# Nanobody changes at a barstar-domain surface

The target is a barstar (barnase inhibitor) domain-containing protein from Actinomycetes.

Target sequence: MPTPDALPRWLDLRDGPAPAGDRTVGGQACRTRAGLFAEFARALAFPAHFGANWDAFADCLRDAVQADPVLTVAHAEDLLVAEPHHLPVLLDIVSVLAQTTAPVTLILHAVPPSTQLVARLHAALPR

Starting nanobody: QVQLVESGGGMVQPGGSLRLSCAASGFTFRGAAMSWVRRAPGKGPEWVSTIGAFGGSTNYADSVKGRFTISRDNAKNTLYLQMNSLKPEDTALYYCAARDFTTREDHWGQGTQVTVSS

In silico complex, binder last:
């Protein structure tokens, strides 16, 4: 029975808009895997040779969080909604990064509050 | 303690098939890129195939494309290599290798022998 109401320490869901900033990932640009790759690459300044696959994404994300371990996503209700099967892969990557001693935190801002997003997160989180 | 234990090797005739397994423990399997590497008698190591840690990306050496299939089962911490249409030149000791995503450390198994001969 999947029961935990609590999210892991590295995943912080917040109601309301995200702070403005160049490094904020726009969830509205991340509705698909391809959009997510492009938007993270923009916001976190991934190298130009970034190879647009999940393992390359993981390598680039690992490097980006060394400089700043806080990842902020605005409009997280849109995150991968067109390709929801990719959400577990994203969360898997962040969960593995959070197993290091680095204080990696993924902050998701949802407007409006989203019961569907909460359900998607619980279903996608690694066990 | 990291362990990679290969199994499934054996003797098979040309054209036959084998499935190799690699049981992993002591590290975060779902965060490791996994590879098969082989050593034929009297030769150095030859990379065979790699499956990525995330998203299921696979790559193969030209010599095995279309005949071999790498796969993984993260729930069982197990890597597989399905080998079809085997040839005598596939005879080798086959090693499982892991690269941990976070530490970047490489780990190797002890190998399982595959022998293809009539």
């Amino acid at each position: 029975m999947p029961t935990p109401d609590a999210l892991p320490r590295w995943l912080d869901l917040r109601d309301g808009p995200a702070p403005a900033g160049d490094r904020t990932v726009g969830g509205q640009a991340c509705r698909t895997r391809a959009g997510l790759f492009a938007e993270f690459a923009r916001a976190l300044a991934f190298p130009a040779h970034f190879g647009a696959n999940w393992d390359a994404f993981a390598d680039c994300l690992r490097d980006a969080v060394q400089a700043d371990p806080v990842l902020t996503v605005a409009h997280a209700e849109d995150l991968l909604v067109a390709e929801p099967h990719h959400l577990p892969v994203l969360l898997d990557i962040v969960s593995v990064l959070a197993q290091t001693t680095a204080p990696v935190t993924l902050i998701l801002h949802a407007v409006p509050p989203s019961t569907q997003l909460v359900a998607r997160l619980h279903a996608a989180l690694p066990r | 303690q990291v362990q990679l234990v290969e199994s499934g090797g054996g003797m098979v005739q040309p054209g036959g098939s084998l499935r190799l397994s690699c049981a992993a423990s002591g590290f975060t399997f779902r965060g490791a890129a996994m590879s098969w590497v082989r050593r034929a008698p009297g030769k150095g190591p030859e990379w065979v195939s790699t499956i990525g840690a995330f998203g299921g990306s696979t790559n193969y050496a030209d010599s095995v494309k279309g005949r071999f299939t790498i796969s993984r089962d993260n729930a069982k911490n197990t890597l597989y290599l399905q080998m079809n249409s085997l040839k005598p030149e596939d005879t080798a000791l086959y090693y499982c290798a892991a690269r941990d995503f976070t530490t970047r450390e490489d780990h190797w198994g002890q190998g399982t022998q595959v022998t293809v001969s009539s």

The site is helical, with hydrophobic target residues such as W54, A58, I93 and V96 beside charged D55, D59, R62, D63 and D92. The nanobody reaches it with its binding loops, CDR1, CDR2 and CDR3. Numbering is sequential along each chain and follows no antibody scheme.

All structures here, and all effects on binding, are computed rather than measured. Each candidate makes one change to the current lead, initially the starting nanobody, and is compared with it.

## F54Y

What happens when binder F54, in CDR2, gains a hydroxyl?

Prediction: Affinity is expected to fall. Phenylalanine rests against target W54, A58, D92, I93 and V96, with a backbone hydrogen bond to target D55. The tyrosine candidate cannot be placed reliably, but its hydroxyl may suit this largely nonpolar patch poorly.

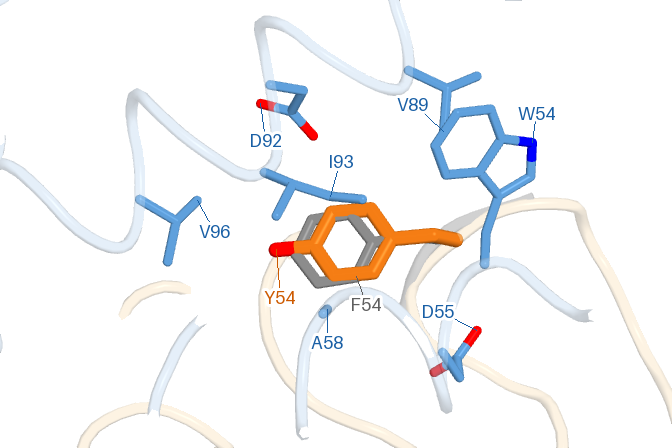
F54Y near target W54, A58 and I93, with the old side chain gray, the new one orange and target residues blue. Dashes in these pictures mark polar contacts in a single prediction; a bond that most other predictions lack is treated as absent in the text.

## F54M

Can flexible methionine stand in for the same ring?

Prediction: Computed affinity falls. Methionine is nonpolar but lacks the rigid, flat face that phenylalanine offers target W54 and I93. That may matter in this lead, although the new pose is too uncertain to tell.

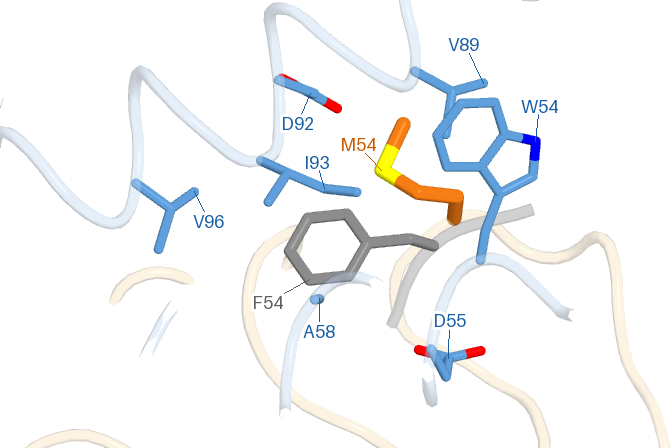
F54M overlaid on the earlier pose, near target W54, A58 and I93.

## A53R

How does arginine fare at binder position 53, in CDR2?

Prediction: The change lowers predicted affinity. Alanine makes a backbone hydrogen bond to target D55. Arginine could in principle pair with that acid, but no dependable pose emerges. Its long, charged side chain may be hard to accommodate.

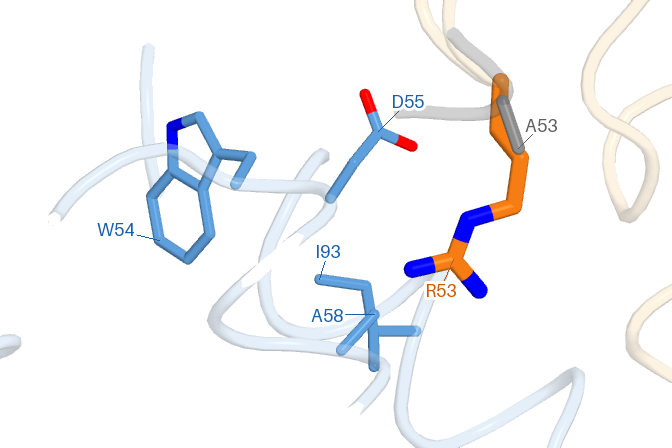
A53R overlaid on the earlier pose, near target W54 and D55.

## F101N

What if binder F101, in CDR3, becomes asparagine?

Prediction: Modelled affinity drops. F101 lies against target A58, R62, V96 and L97 and makes a backbone hydrogen bond to R62. The new contacts are uncertain, but a small polar amide probably cannot cover this surface as the ring does.

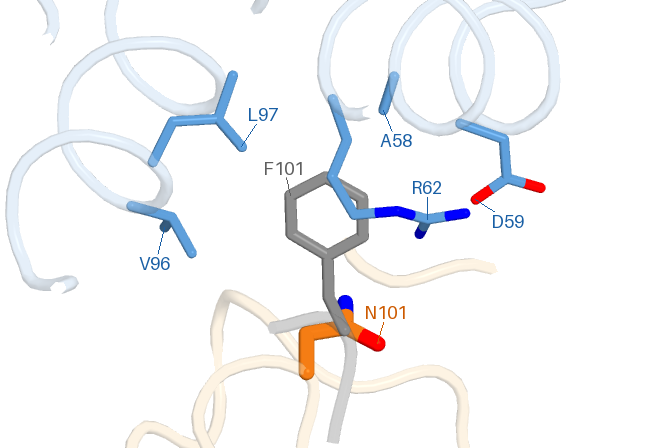
F101N overlaid on the earlier pose, near target R62, V96 and L97.

## G55D

What does aspartate do in place of binder G55, in CDR2?

Prediction: Computed affinity rises, and this candidate becomes the current lead. Glycine only grazes target W54 and V89, whereas aspartate settles against W54. In CDR3, binder T102 gains a backbone hydrogen bond to target R62, and binder R104 gains a salt bridge and hydrogen bond to target D59. These gains may outweigh repulsion between the new acid and the target's own D55.

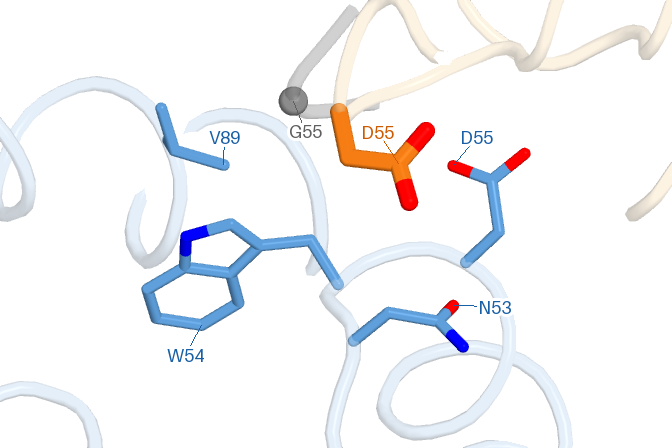
G55D beside target W54, D55 and V89.

## R104D

What follows from reversing the charge of binder R104, in CDR3?

Prediction: Expected affinity holds steady, and the lead keeps R104. Aspartate still touches target R62 but gives up the salt bridges to target D59 and D63, while binder T102 loses its bond to R62. Removing a positive charge from beside R62 may offset these losses.

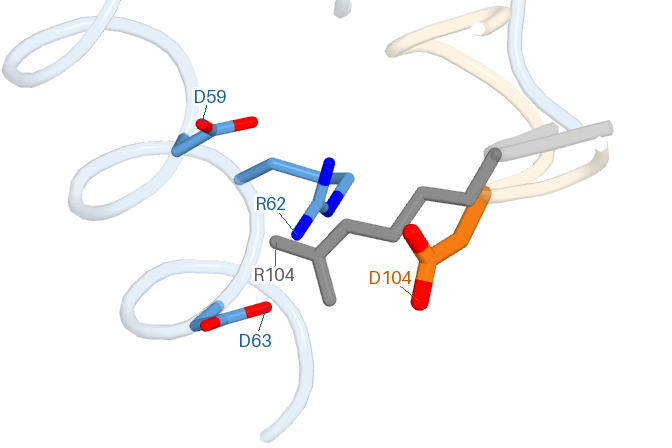
R104D beside target D59, R62 and D63.

## F54K

How does lysine compare with the ring at binder position 54?

Prediction: Modelled affinity falls sharply. In the current lead, F54 contacts target D55, A58, D92, I93 and V96. The lysine candidate has no trustworthy pose. Despite the nearby acids, burying a charge among nonpolar side chains is probably costly.

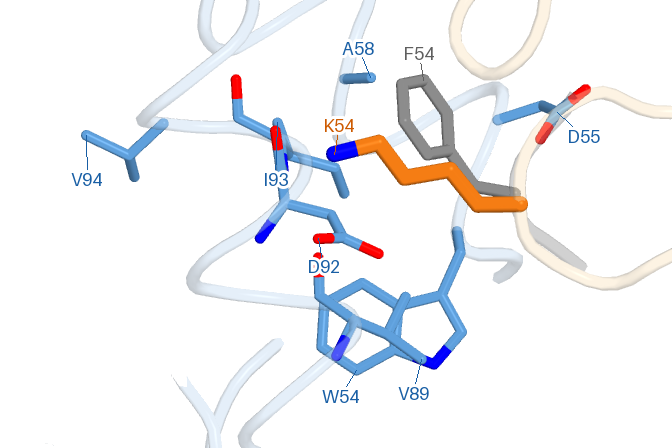
F54K overlaid on the earlier pose, near target D55, D92 and I93.

## G31Y

What if binder G31, in CDR1, becomes tyrosine?

Prediction: The change raises predicted affinity and is carried forward. Glycine makes no lasting contact, while tyrosine reaches target V96. Covering this hydrophobic side chain plausibly helps, even though binder F54 loses contact with target D92 and V96, and binder T102 loses its bond to target R62.

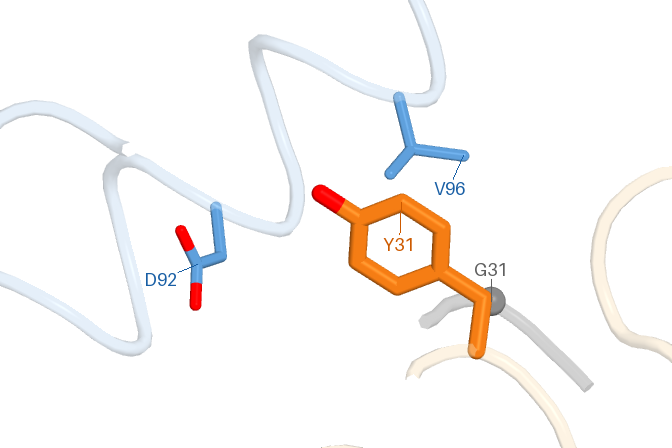
G31Y beside target D92 and V96.

## F54V

Can a smaller hydrophobic residue serve at binder position 54?

Prediction: There is a large fall in computed affinity. Valine keeps the backbone hydrogen bond to target D55 and touches target W54 and I93, but no longer reaches A58. Binder F101 also loses its packing against target R62, while binder T102 gains a backbone bond to target T101. The short, branched side chain seems to underfill the site.

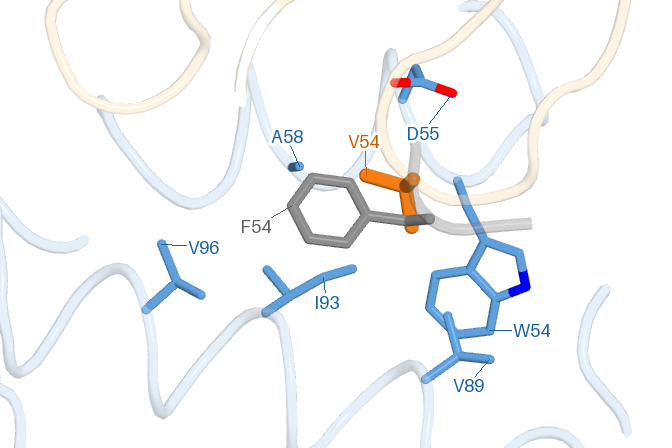
F54V among target W54, D55, A58 and I93.

## Y31H

What does histidine do in place of binder Y31?

Prediction: Modelled affinity is about the same, so tyrosine stays. Histidine preserves the contact with target V96 and adds a hydrogen bond to target D92. That bond may do little more than replace bonds to water.

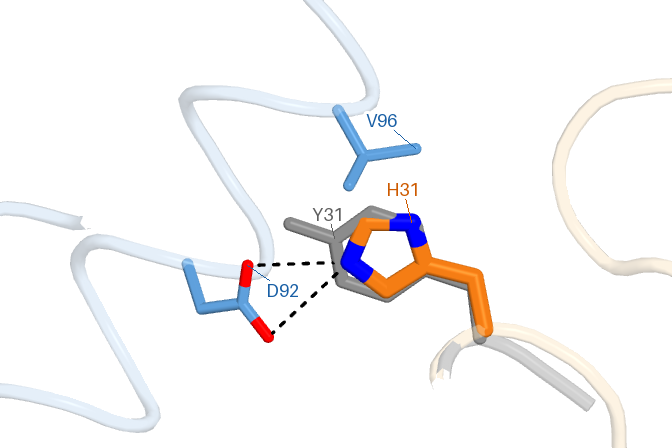
Y31H beside target D92 and V96.

## F54M alongside Y31 and D55

How does methionine fare at position 54 now that the binder carries Y31 and D55?

Prediction: Computed affinity barely moves, and the lead keeps F54. Methionine retains the ring's contacts with target D55, A58 and I93 and adds W54, while CDR3 contacts rearrange around target D59 and R62. The same change lowers predicted affinity in the starting nanobody, so its effect appears to depend on the surrounding binder residues.

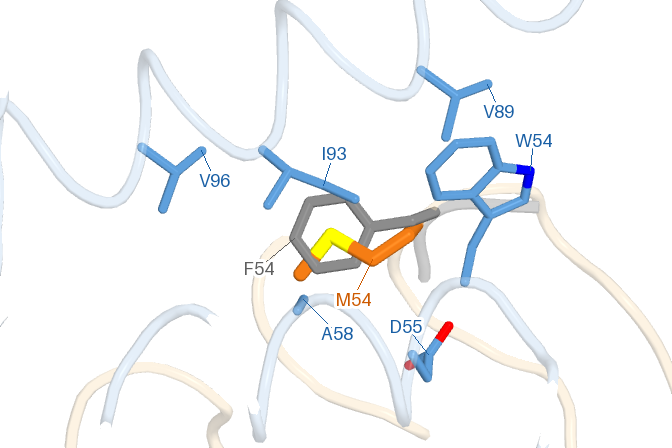
F54M among target W54, D55, A58 and I93.

## A53L

What happens when binder A53 grows into leucine?

Prediction: Expected affinity is essentially unchanged, and alanine stays. The backbone hydrogen bond to target D55 persists. Binder Y31 gains a hydrogen bond to target Q99, and binder F54 regains target D92 and V96, without net benefit. Since leucine is tolerated, arginine's difficulty here may lie in its charge or greater length.

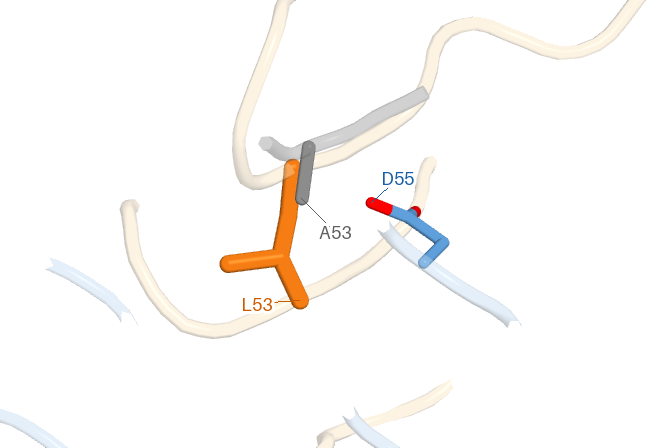
A53L beside target D55.

## F54G

What if binder position 54 has no side chain?

Prediction: Modelled affinity drops steeply. Glycine has nothing to replace the ring's packing against target D55, A58 and I93, and the candidate's placement is unresolved. An empty space and a looser loop are both plausible causes.

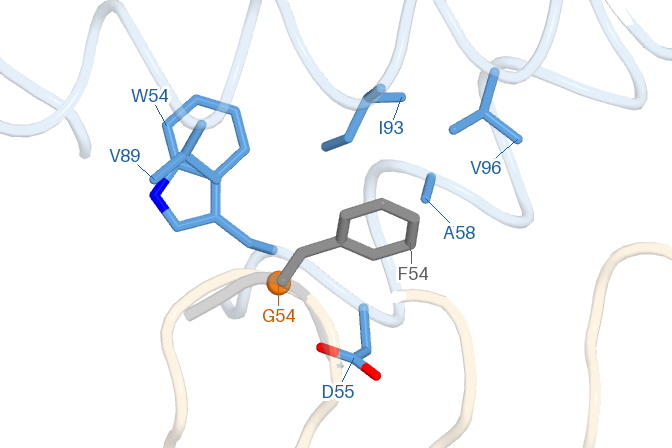
F54G overlaid on the earlier pose, near target D55, A58 and I93.

## G52E

How does glutamate fare in place of binder G52, in CDR2?

Prediction: The change leaves predicted affinity about level and is not kept. Glycine only brushes target D55, while glutamate lies against it, and binder T102 recovers its backbone bond to target R62. Added contact and repulsion between the acids may cancel.

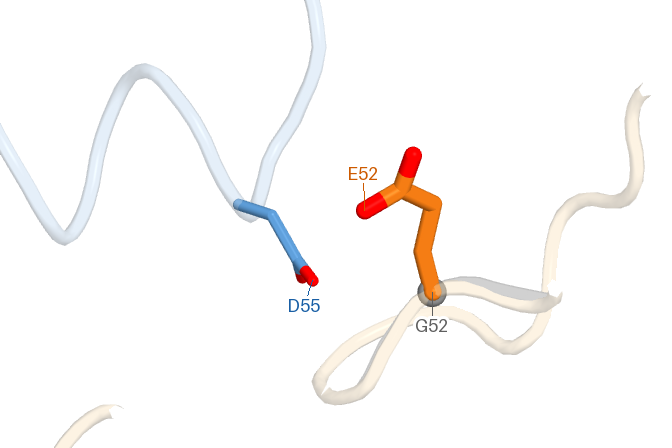
G52E beside target D55.

## D55M

What happens when binder D55 becomes uncharged methionine?

Prediction: Computed affinity falls, so aspartate stays. Methionine keeps the contact with target W54, adds target H86 and V89, and removes the like-charge pairing with target D55. These contacts look favorable and do not explain the result.

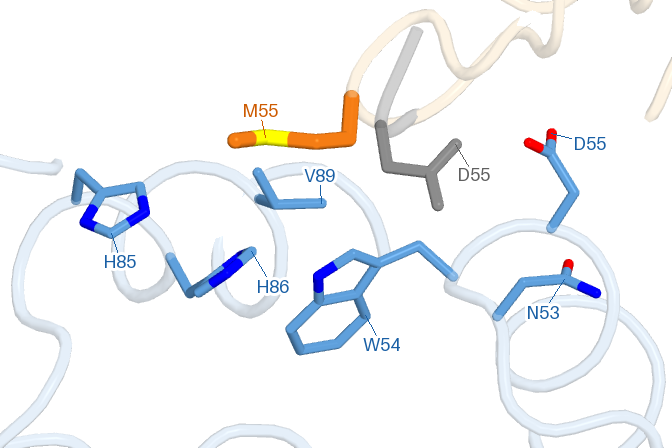
D55M near target W54, D55, H86 and V89.

## Y31L

How does leucine compare with tyrosine at binder position 31?

Prediction: Affinity is predicted to rise, making this candidate the current lead. Both residues touch target V96, but compact, nonpolar leucine may fit it better than either tyrosine or histidine. Binder D55 also gains contact with target V89, and binder F101 with target D59.

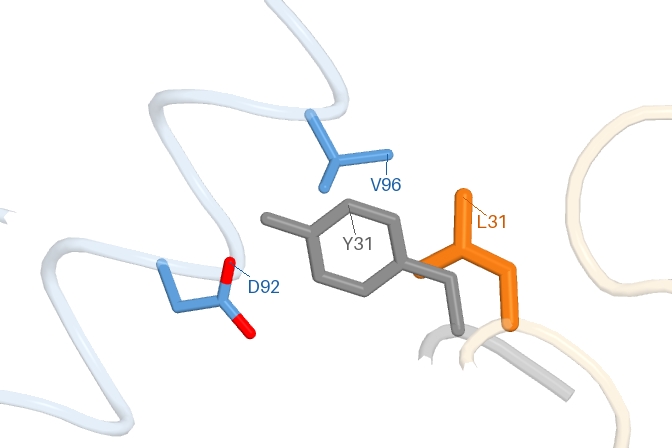
Y31L beside target D92 and V96.

## R99L

What if binder R99, in CDR3, becomes leucine?

Prediction: Modelled affinity stays much the same, and arginine is retained. Neither residue makes a persistent contact with the target, which probably explains why losing the charge matters so little.

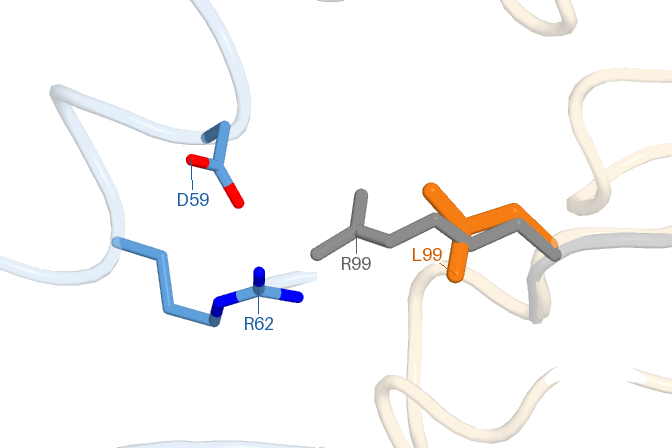
R99L with target D59 and R62.

## The design with G31L and G55D

The best design overall carries G31L and G55D, and its predicted affinity is far above that of the starting nanobody.

Final sequence: QVQLVESGGGMVQPGGSLRLSCAASGFTFRLAAMSWVRRAPGKGPEWVSTIGAFDGSTNYADSVKGRFTISRDNAKNTLYLQMNSLKPEDTALYYCAARDFTTREDHWGQGTQVTVSS

Its interface is modelled with confidence. In CDR1, R30 forms a salt bridge with target D92, and L31 covers target V96. CDR2 makes backbone hydrogen bonds to target D55 and lies against target W54, A58, V89 and I93. In CDR3, F101 spans target A58, D59, R62, V96 and L97, T102 touches target T100, and R104 pairs with target D63.

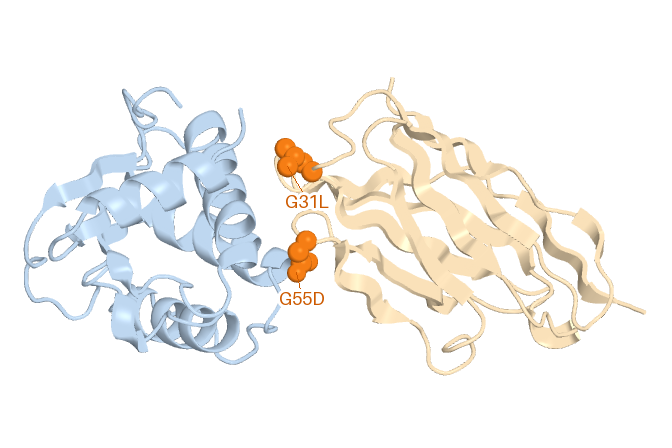
The final complex, with the target pale blue, the binder pale orange and side chains that differ from the start as orange spheres.

## What this target wants from a binder

The predictions favor large nonpolar side chains at binder positions 54 and 101. Phenylalanine suits both, and methionine matches it at 54 only in the lead carrying Y31 and D55. They also favor leucine at binder position 31, against target V96, and aspartate over glycine or methionine at 55, despite the nearby target acid.

The changes to avoid, by these predictions, are small or charged residues at binder position 54 above all, followed by tyrosine there, asparagine at 101 and arginine at 53. The charge changes tried at 52, 99 and 104 make little difference, so well-fitted nonpolar contact appears to matter more here than additional salt bridges or hydrogen bonds.